Side-chain substitutions in a minibinder against a bacterial 4Fe-4S dicluster protein

The site on this bacterial 4Fe-4S dicluster domain-containing protein posed a problem of mixed chemistry. Its helices presented aromatic and aliphatic side chains, which favor burial, beside an aspartate and a lysine, which are costly to remove from water. A binder had to accommodate both.

Target sequence: MPTLCSHKECTGCATCFAVCPQHAISMEKDIYGFLYPKIDHNKCIECNLCEKKCPLLHKQEYKIPEKIIACYWKDEKKRIESTSGGIGTLLAQEFIKNNGIIYGCAFTPPFNICHIRCTTIENILRLRGSKYVQSEIHETYTKINEDLKTQKNVLFIGTPCQIAGIKARFPKHPNLFTVELICHGVPSCKFLKESIPSNILKKRIKQINFRSNSQYKFSLIEDNQILPSYQRSLSNDLYMKAFFNGITYRPSCLSCHFARKERNADMTIGDFWGLKSTKITDINKGVSLVLINTNAGKTLFNLCSDSLYSEERPYKEALDANEPLNHPIKKSIRYNVFRTLYPHFGYKYSLFFALPDKILAMKIKYYLKHNK

The starting design was a 69-residue minibinder with two helices facing the site: MSEEQREKLDEIADELEEEYESFVDEVIEFLKNGGNSEEGREELVELVSEFLSKFYKAVKFLVKIVSSI

A model of the two together, with the target as the first chain:
Amino acid sequence: MPTLCSHKECTGCATCFAVCPQHAISMEKDIYGFLYPKIDHNKCIECNLCEKKCPLLHKQEYKIPEKIIACYWKDEKKRIESTSGGIGTLLAQEFIKNNGIIYGCAFTPPFNICHIRCTTIENILRLRGSKYVQSEIHETYTKINEDLKTQKNVLFIGTPCQIAGIKARFPKHPNLFTVELICHGVPSCKFLKESIPSNILKKRIKQINFRSNSQYKFSLIEDNQILPSYQRSLSNDLYMKAFFNGITYRPSCLSCHFARKERNADMTIGDFWGLKSTKITDINKGVSLVLINTNAGKTLFNLCSDSLYSEERPYKEALDANEPLNHPIKKSIRYNVFRTLYPHFGYKYSLFFALPDKILAMKIKYYLKHNK
Amino acid sequence: MSEEQREKLDEIADELEEEYESFVDEVIEFLKNGGNSEEGREELVELVSEFLSKFYKAVKFLVKIVSSI
């Protein structure tokens, strides 16, 4: 039997699933809701291709960024509607206008988070998937292969570990462009579902958002509705407290090989935290951080440059502001409490026992705000 | 784990939650009664610190039991 990377190191990139010539590998959820490969011994021919292609078992071709850019979309309405100054949405729009195909994170009914194939500007808003939940990508490999074989330009937008998987399947392909998000770590979709009241989950949900009207707000929209059926602030929110404390992450995120200075994608994008600008005003409207890592990344940025206000910055500023560009989040006792208790007590109790101090602070803050 | 073990674990978890929620109610009542003053905040910090210290010890015990099954 082939030896896949350890459970602690498996990112769920599904490269092994995608390269298996016998289709002997399935991606199956564990009790926490994270996908892991399972080998069917009856179909496996012991060719070891899955082991040879696993990006966690092999050296990545890392790059030092060539340019570091602070930028935002000139169109003020678009900037405010977007996350992080708008680079992700603007790039998606320009790539499609140039007959490109985008694969990015989206909500998928009835309730999943998956990468989808996007070919229209109307569908770009669906690609505002979440950096706060792991997206399933295993079903995209066949579609990407077909697009690349017909010489279409493909942009894959995802986490660094997802991009490592995609690049291992399609090494050095001239039509494949990669954009990585700065990634702290990812909870499973199962935990997101469990953060939502059960009566809301029974509804036929068509869309979720983690931002609404420039506010940090989670919302759900039902099928045949325009207004949200459910929404909550993320400013004082248990799911987000767990996220920022690394409690609900996939195990591999606590030792992430991609939490480092050297990059593995053509372009890296995120929020430019801690920017002290001489020329950029209104930082609170959002400023994008862009790392241009390859010539393909430069090509991608050039599609957008006429629509951006931009300023080159030293890499040290980006590194100081973004811990995931330096090291993974440190594993905590809270993480161990949650992981140990979750199989027995479920989401609510296990977070309660992992975060009793934070929950108390949240309750006090709520009382003081509402005089109750 | 056996059904008996699960029931015992559920009882421990429920009791811890009840003690915690009772303490939350106590904190809210303290705040209602002028505890949000500078002097009240110092007293509240001490009360909260003492409770959370005991509570963390109980959680560590619960984790140890669950890990041993």
């Amino acid at each position: 039997m082939p030896t896949l990377c350890s459970h602690k190191e498996c990112t769920g990139c599904a490269t092994c699933f995608a390269v298996c010539p016998q289709h002997a590998i399935s991606m199956e959820k564990d009790i926490y809701g994270f996908l892991y490969p399972k080998i069917d011994h009856n179909k496996c021919i012991e060719c070891n291709l899955c082991e040879k292609k696993c990006p966690l078992l092999h050296k990545q071709e890392y790059k030092i960024p060539e340019k570091i850019i602070a930028c935002y979309w000139k169109d003020e309405k678009k900037r405010i509607e977007s996350t992080s100054g708008g680079i992700g949405t603007l790039l998606a729009q320009e790539f499609i206008k140039n007959n490109g195909i985008i694969y990015g994170c989206a909500f998928t009914p009835p309730f999943n988070i998956c990468h989808i194939r996007c070919t229209t500007i109307e569908n770009i808003l669906r690609l505002r998937g979440s950096k706060y939940v792991q997206s399933e990508i295993h079903e995209t490999y066949t579609k990407i292969n077909e697009d690349l074989k017909t010489q279409k330009n493909v942009l894959f937008i995802g986490t660094p570990c997802q991009i490592a998987g995609i690049k291992a399947r399609f090494p050095k392909h001239p039509n494949l462009f990669t954009v990585e998000l700065i990634c702290h770590g990812v909870p499973s979709c199962k935990f997101l579902k469990e953060s939502i009241p059960s009566n809301i989950l029974k509804k036929r949900i068509k869309q979720i958002n983690f931002r609404s009207n420039s506010q940090y707000k989670f919302s759900l929209i039902e099928d045949n509705q325009i207004l949200p059926s459910y929404q909550r602030s993320l400013s004082n929110d248990l799911y987000m407290k767990a996220f920022f404390n690394g409690i609900t992450y996939r195990p591999s995120c606590l030792s992430c090989h991609f939490a480092r200075k050297e990059r593995n994608a053509d372009m890296t994008i995120g929020d430019f935290w801690g920017l002290k600008s001489t020329k950029i005003t209104d930082i609170n409207k959002g400023v994008s951080l862009v790392l241009i890592n390859t010539n393909a990344g430069k090509t991608l940025f050039n599609l957008c440059s006429d629509s951006l206000y931009s300023e080159e910055r030293p890499y040290k500023e980006a590194l100081d502001a973004n811990e995931p560009l330096n090291h993974p989040i440190k594993k905590s006792i809270r993480y161990n409490v949650f992981r140990t208790l979750y199989p027995h007590f479920g989401y609510k109790y296990s977070l309660f026992f992992a975060l009793p101090d934070k929950i108390l602070a949240m309750k006090i803050k709520y009382y003081l705000k509402h005089n109750k | 784990m056996s059904e008996e073990q699960r029931e015992k674990l559920d009882e421990i978890a429920d009791e811890l939650e009840e003690e915690y929620e009772s303490f939350v109610d106590e904190v809210i009542e303290f705040l209602k009664n002028g505890g949000n003053s500078e002097e009240g905040r110092e007293e509240l910090v001490e009360l909260v610190s003492e409770f959370l210290s005991k509570f963390y010890k109980a959680v560590k015990f619960l984790v140890k039991i669950v890990s041993s099954i």

Every structure and effect described here came from a computed assessment of the interface, not from measurement. Each step altered the parent, meaning the best design up to that point. Residues numbered above 300 belong to the target, and all others to the binder.

1. E17I, in helix 1, outperformed the starting design in silico and became the parent. The glutamate had hydrogen-bonded to target Y349 and lain against Y349 and F352. Isoleucine gave up the bond, kept Y349 and exchanged F352 for F353. Elsewhere, binder F23 reached L360, while E21 lost its salt bridge to K363. A nonpolar side chain probably suited these aromatic rings better than a partly buried carboxylate.

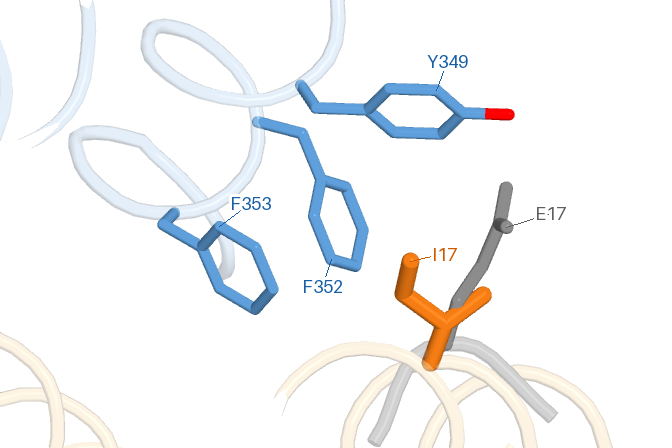
E17I near target Y349, F352 and F353, with the old side chain gray, the new one orange and target residues blue. Dashes in these pictures mark polar contacts in a single prediction; a bond that most other predictions lack is treated as absent in the text.

2. With F23W, in helix 1, predicted binding was far weaker, and the parent was retained. Tryptophan met target L360 just as phenylalanine had, but binder L52 lost contact with P356. The larger ring may have disturbed the neighboring packing.

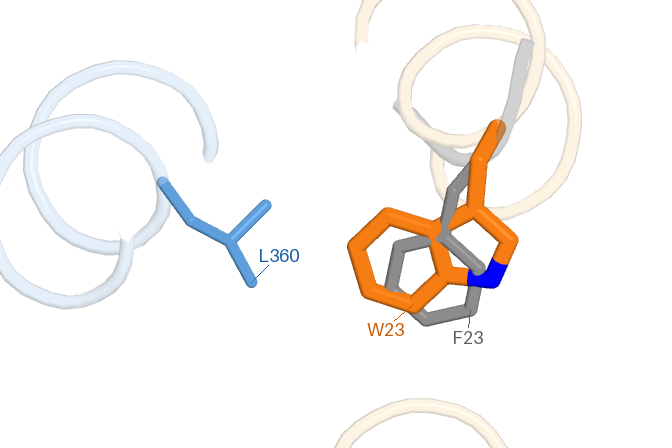
F23W beside target L360.

3. I28L, in helix 1, had an essentially neutral predicted effect and was not adopted. Both isomers rested against target Y367, suggesting that the position of the branch mattered little here.

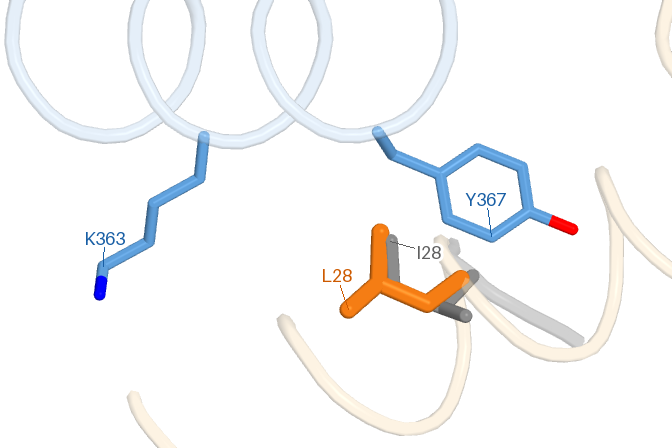
I28L with target K363 and Y367.

4. Y20A in helix 1, combined with L52E in helix 2, underperformed severely in silico and was discarded. In the parent, Y20 lay against target F352, P356 and L360 and hydrogen-bonded to the backbone of the latter two, while L52 touched P356 and D357. The variant could not be placed reliably on the target. Removing the ring and setting a carboxylate near D357 were both plausible causes, which this step could not separate.

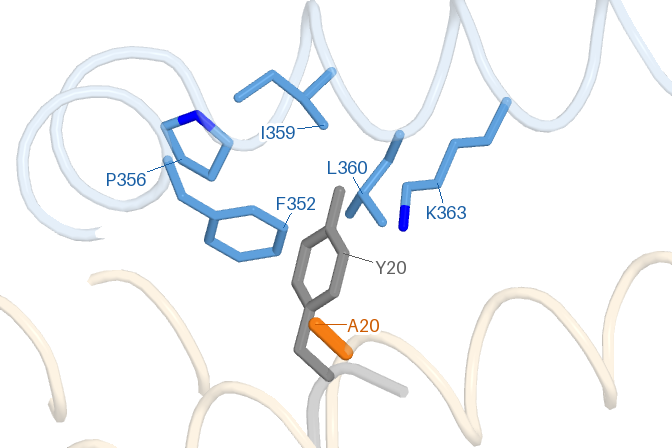
Y20A with target F352, P356, I359, L360 and K363.

5. The helix 1 pair Y20V and L31I was expected to be a much weaker binder and was set aside. Valine kept only target F352 and could not form the tyrosine's hydrogen bonds. Position 31 left Y367 and merely grazed I364 and L368. Binder V48 also lost L360, although I17 gained F352 and the E21 salt bridge to K363 returned. Those gains apparently did not offset the losses, for which either substitution could have been responsible.

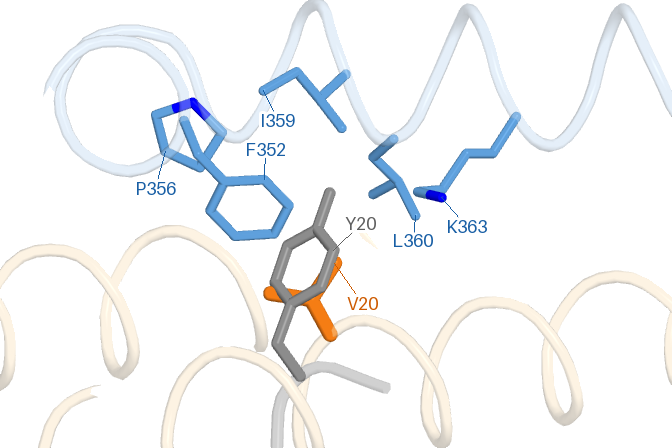
Y20V with target F352, P356, I359, L360 and K363.

6. For Y20D alone, the predicted effect was strongly negative, so the parent stood. No dependable binding arrangement emerged. Aspartate was presumably too short and too polar to cover target F352, P356 and L360, and it lacked a hydroxyl to donate to the backbone. This step isolated position 20, and the two preceding ones were consistent with a need for tyrosine's size and bonding.

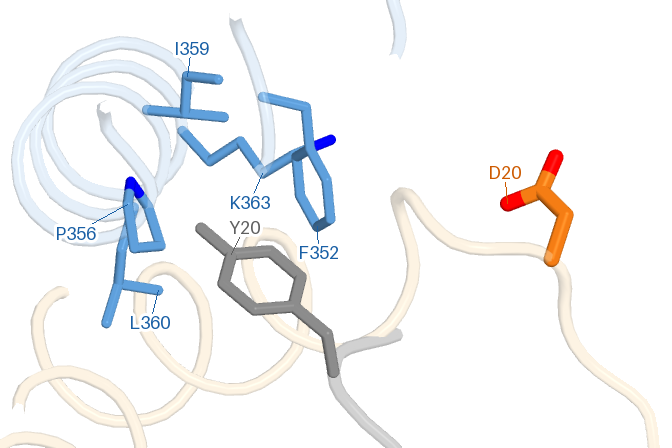
Y20D laid onto the parent's pose, with target F352, P356, I359, L360 and K363.

7. Introducing L31F and L52F together made predicted binding far weaker, and neither was kept. Position 31 moved from target Y367 to I364. F52 retained P356 and D357 and added L360, which binder F23 no longer touched. Crowding around L360 or the departure from Y367 might explain the result, but neither substitution was tested alone.

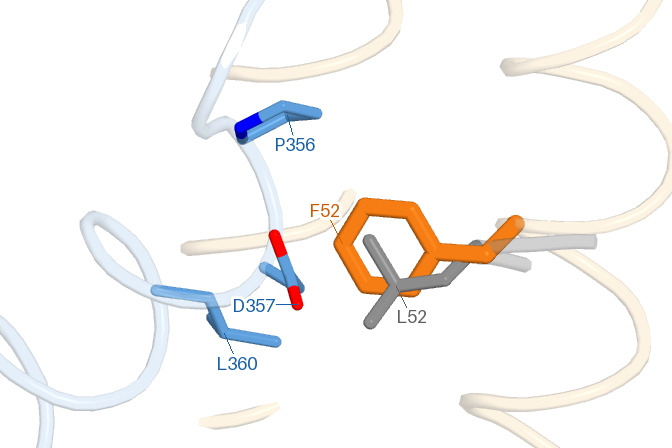
L52F with target P356, D357 and L360.

8. V63A, in helix 2, underperformed the parent in silico and was dropped. Valine had fitted against target V337, T340 and L341, whereas alanine only brushed the last two. The missing methyl groups probably left this largely aliphatic patch underfilled.

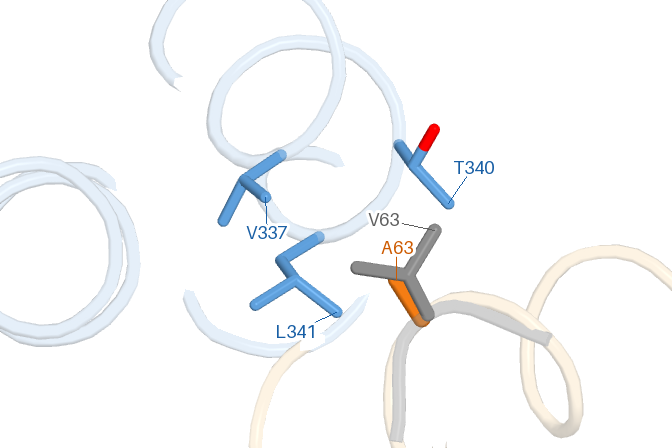
V63A with target V337, T340 and L341.

9. R6S in helix 1 with V66R in helix 2 had a large negative predicted effect and was not carried forward. Position 6 made only marginal contact with target H344 before and after. V66 had covered T340, L341 and H344, of which arginine retained just T340. The contacts hinted that a long, charged side chain fitted poorly at position 66, though a contribution from R6S could not be excluded.

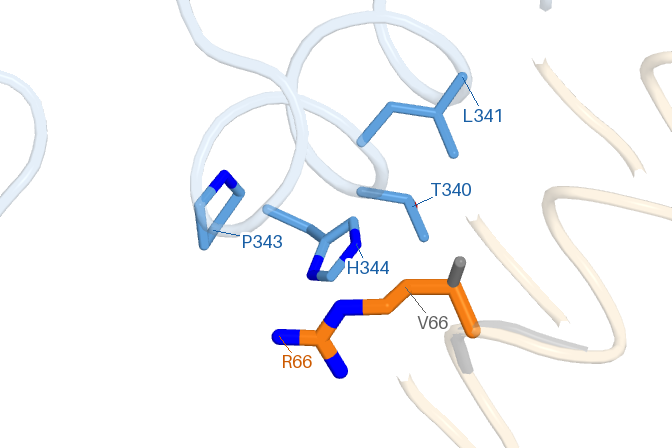
V66R with target T340, L341, P343 and H344.

10. V59D, in helix 2, was expected to be a far weaker binder and was rejected. Valine had sat against target V337 and F353, and the variant yielded no trustworthy model of the complex. Aspartate is similar in size, so the likely cause was a charge placed against nonpolar groups that could not compensate for its lost hydration.

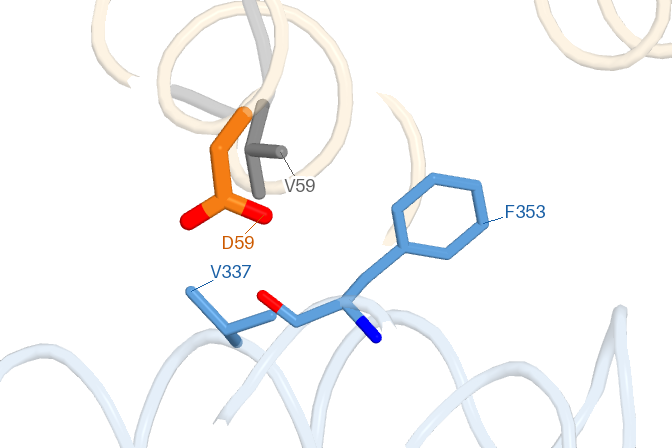
V59D laid onto the parent's pose, with target V337 and F353.

11. After S67N, near the end of helix 2, predicted binding was about the same, and serine was kept. Both polar side chains only skimmed target T340, as might be expected at a tolerant rim position. Binder V66 lost contact with L341 at no evident cost.

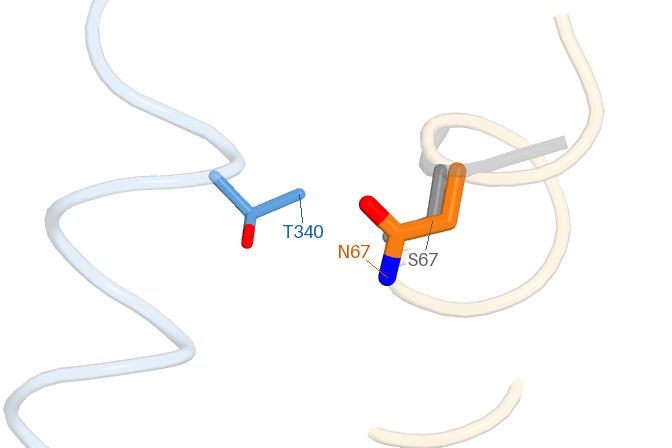
S67N beside target T340.

12. L9K, in helix 1, performed on a par with the parent in silico and was not retained. Leucine had scarcely reached target F345, while lysine lay against both F345 and H344. Binder M1 lost H344 at the same time, so the gain and loss may have canceled.

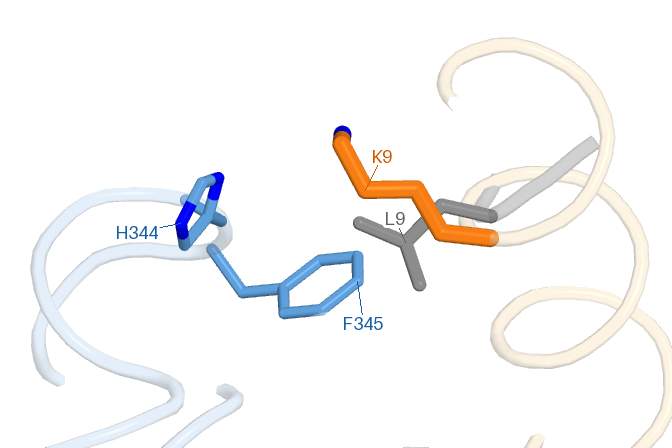
L9K with target H344 and F345.

13. The predicted effect of I28F was positive, and this variant became the parent. Phenylalanine preserved the contact with target Y367 and extended to K363. Since leucine had made no clear difference here, the benefit probably came from a broader, flat ring able to meet both the tyrosine and the lysine's hydrocarbon chain.

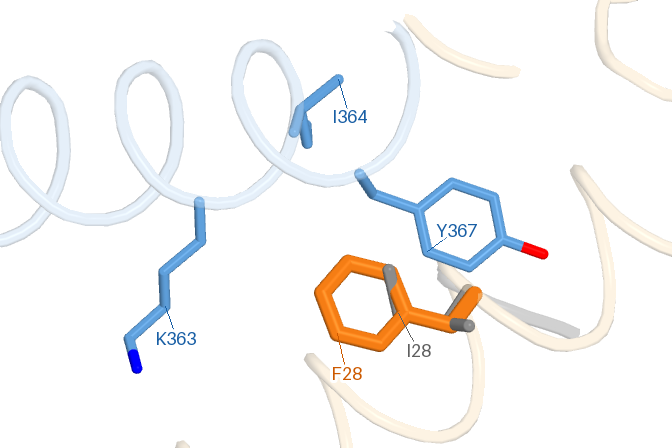
I28F with target K363, I364 and Y367.

14. With D14Q in helix 1 and Y56M in helix 2, predicted binding was stronger, and both were carried forward. Position 14 had no persistent target contact in either the parent or the variant. Methionine at position 56 stayed against target P356 but gave up the tyrosine's hydrogen bond to D357. That bond was therefore dispensable in this combination, but the contacts did not explain the gain, and neither substitution could be credited alone.

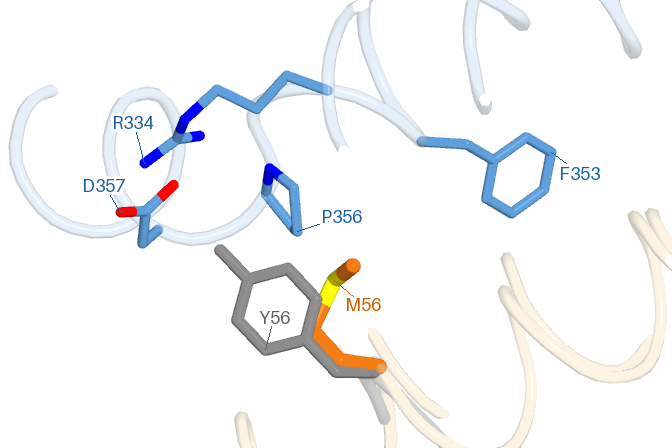
Y56M with target R334, F353, P356 and D357.

The best design overall carried D14Q, E17I, I28F and Y56M. It had a confidently modelled interface and was expected to be a much stronger binder than the starting design.

Final sequence: MSEEQREKLDEIAQELIEEYESFVDEVFEFLKNGGNSEEGREELVELVSEFLSKFMKAVKFLVKIVSSI

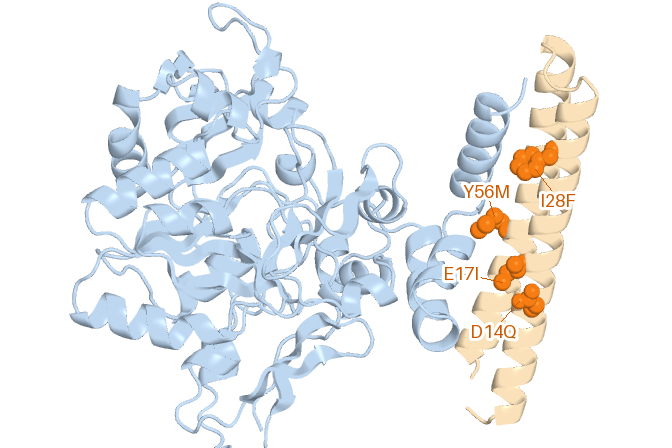
The final complex, with the target pale blue, the binder pale orange and side chains that differ from the start as orange spheres.

Taken together, the predictions favored a well-fitted nonpolar face organized around binder Y20, whose ring met target F352 and P356 while it hydrogen-bonded to the backbone. They preferred isoleucine to glutamate at position 17, against Y349 and F353, and phenylalanine to isoleucine or leucine at position 28, against K363 and Y367. On helix 2 they favored compact hydrophobic residues, with V59 against V337 and F353, and V63 against V337, T340 and L341. Binder F55 and L62 also lay against the target's aromatic residues but were never varied. L31, L52 and V66 appeared worth preserving, although that evidence came only from paired substitutions.

Positions 9 and 67 tolerated the polar replacements tried, and hydrogen bonds to the side chains of target Y349 and D357 were not required. The predictions argued against aspartate at positions 20 and 59, against shrinking V63 to alanine, and against enlarging F23 to tryptophan beside target L360.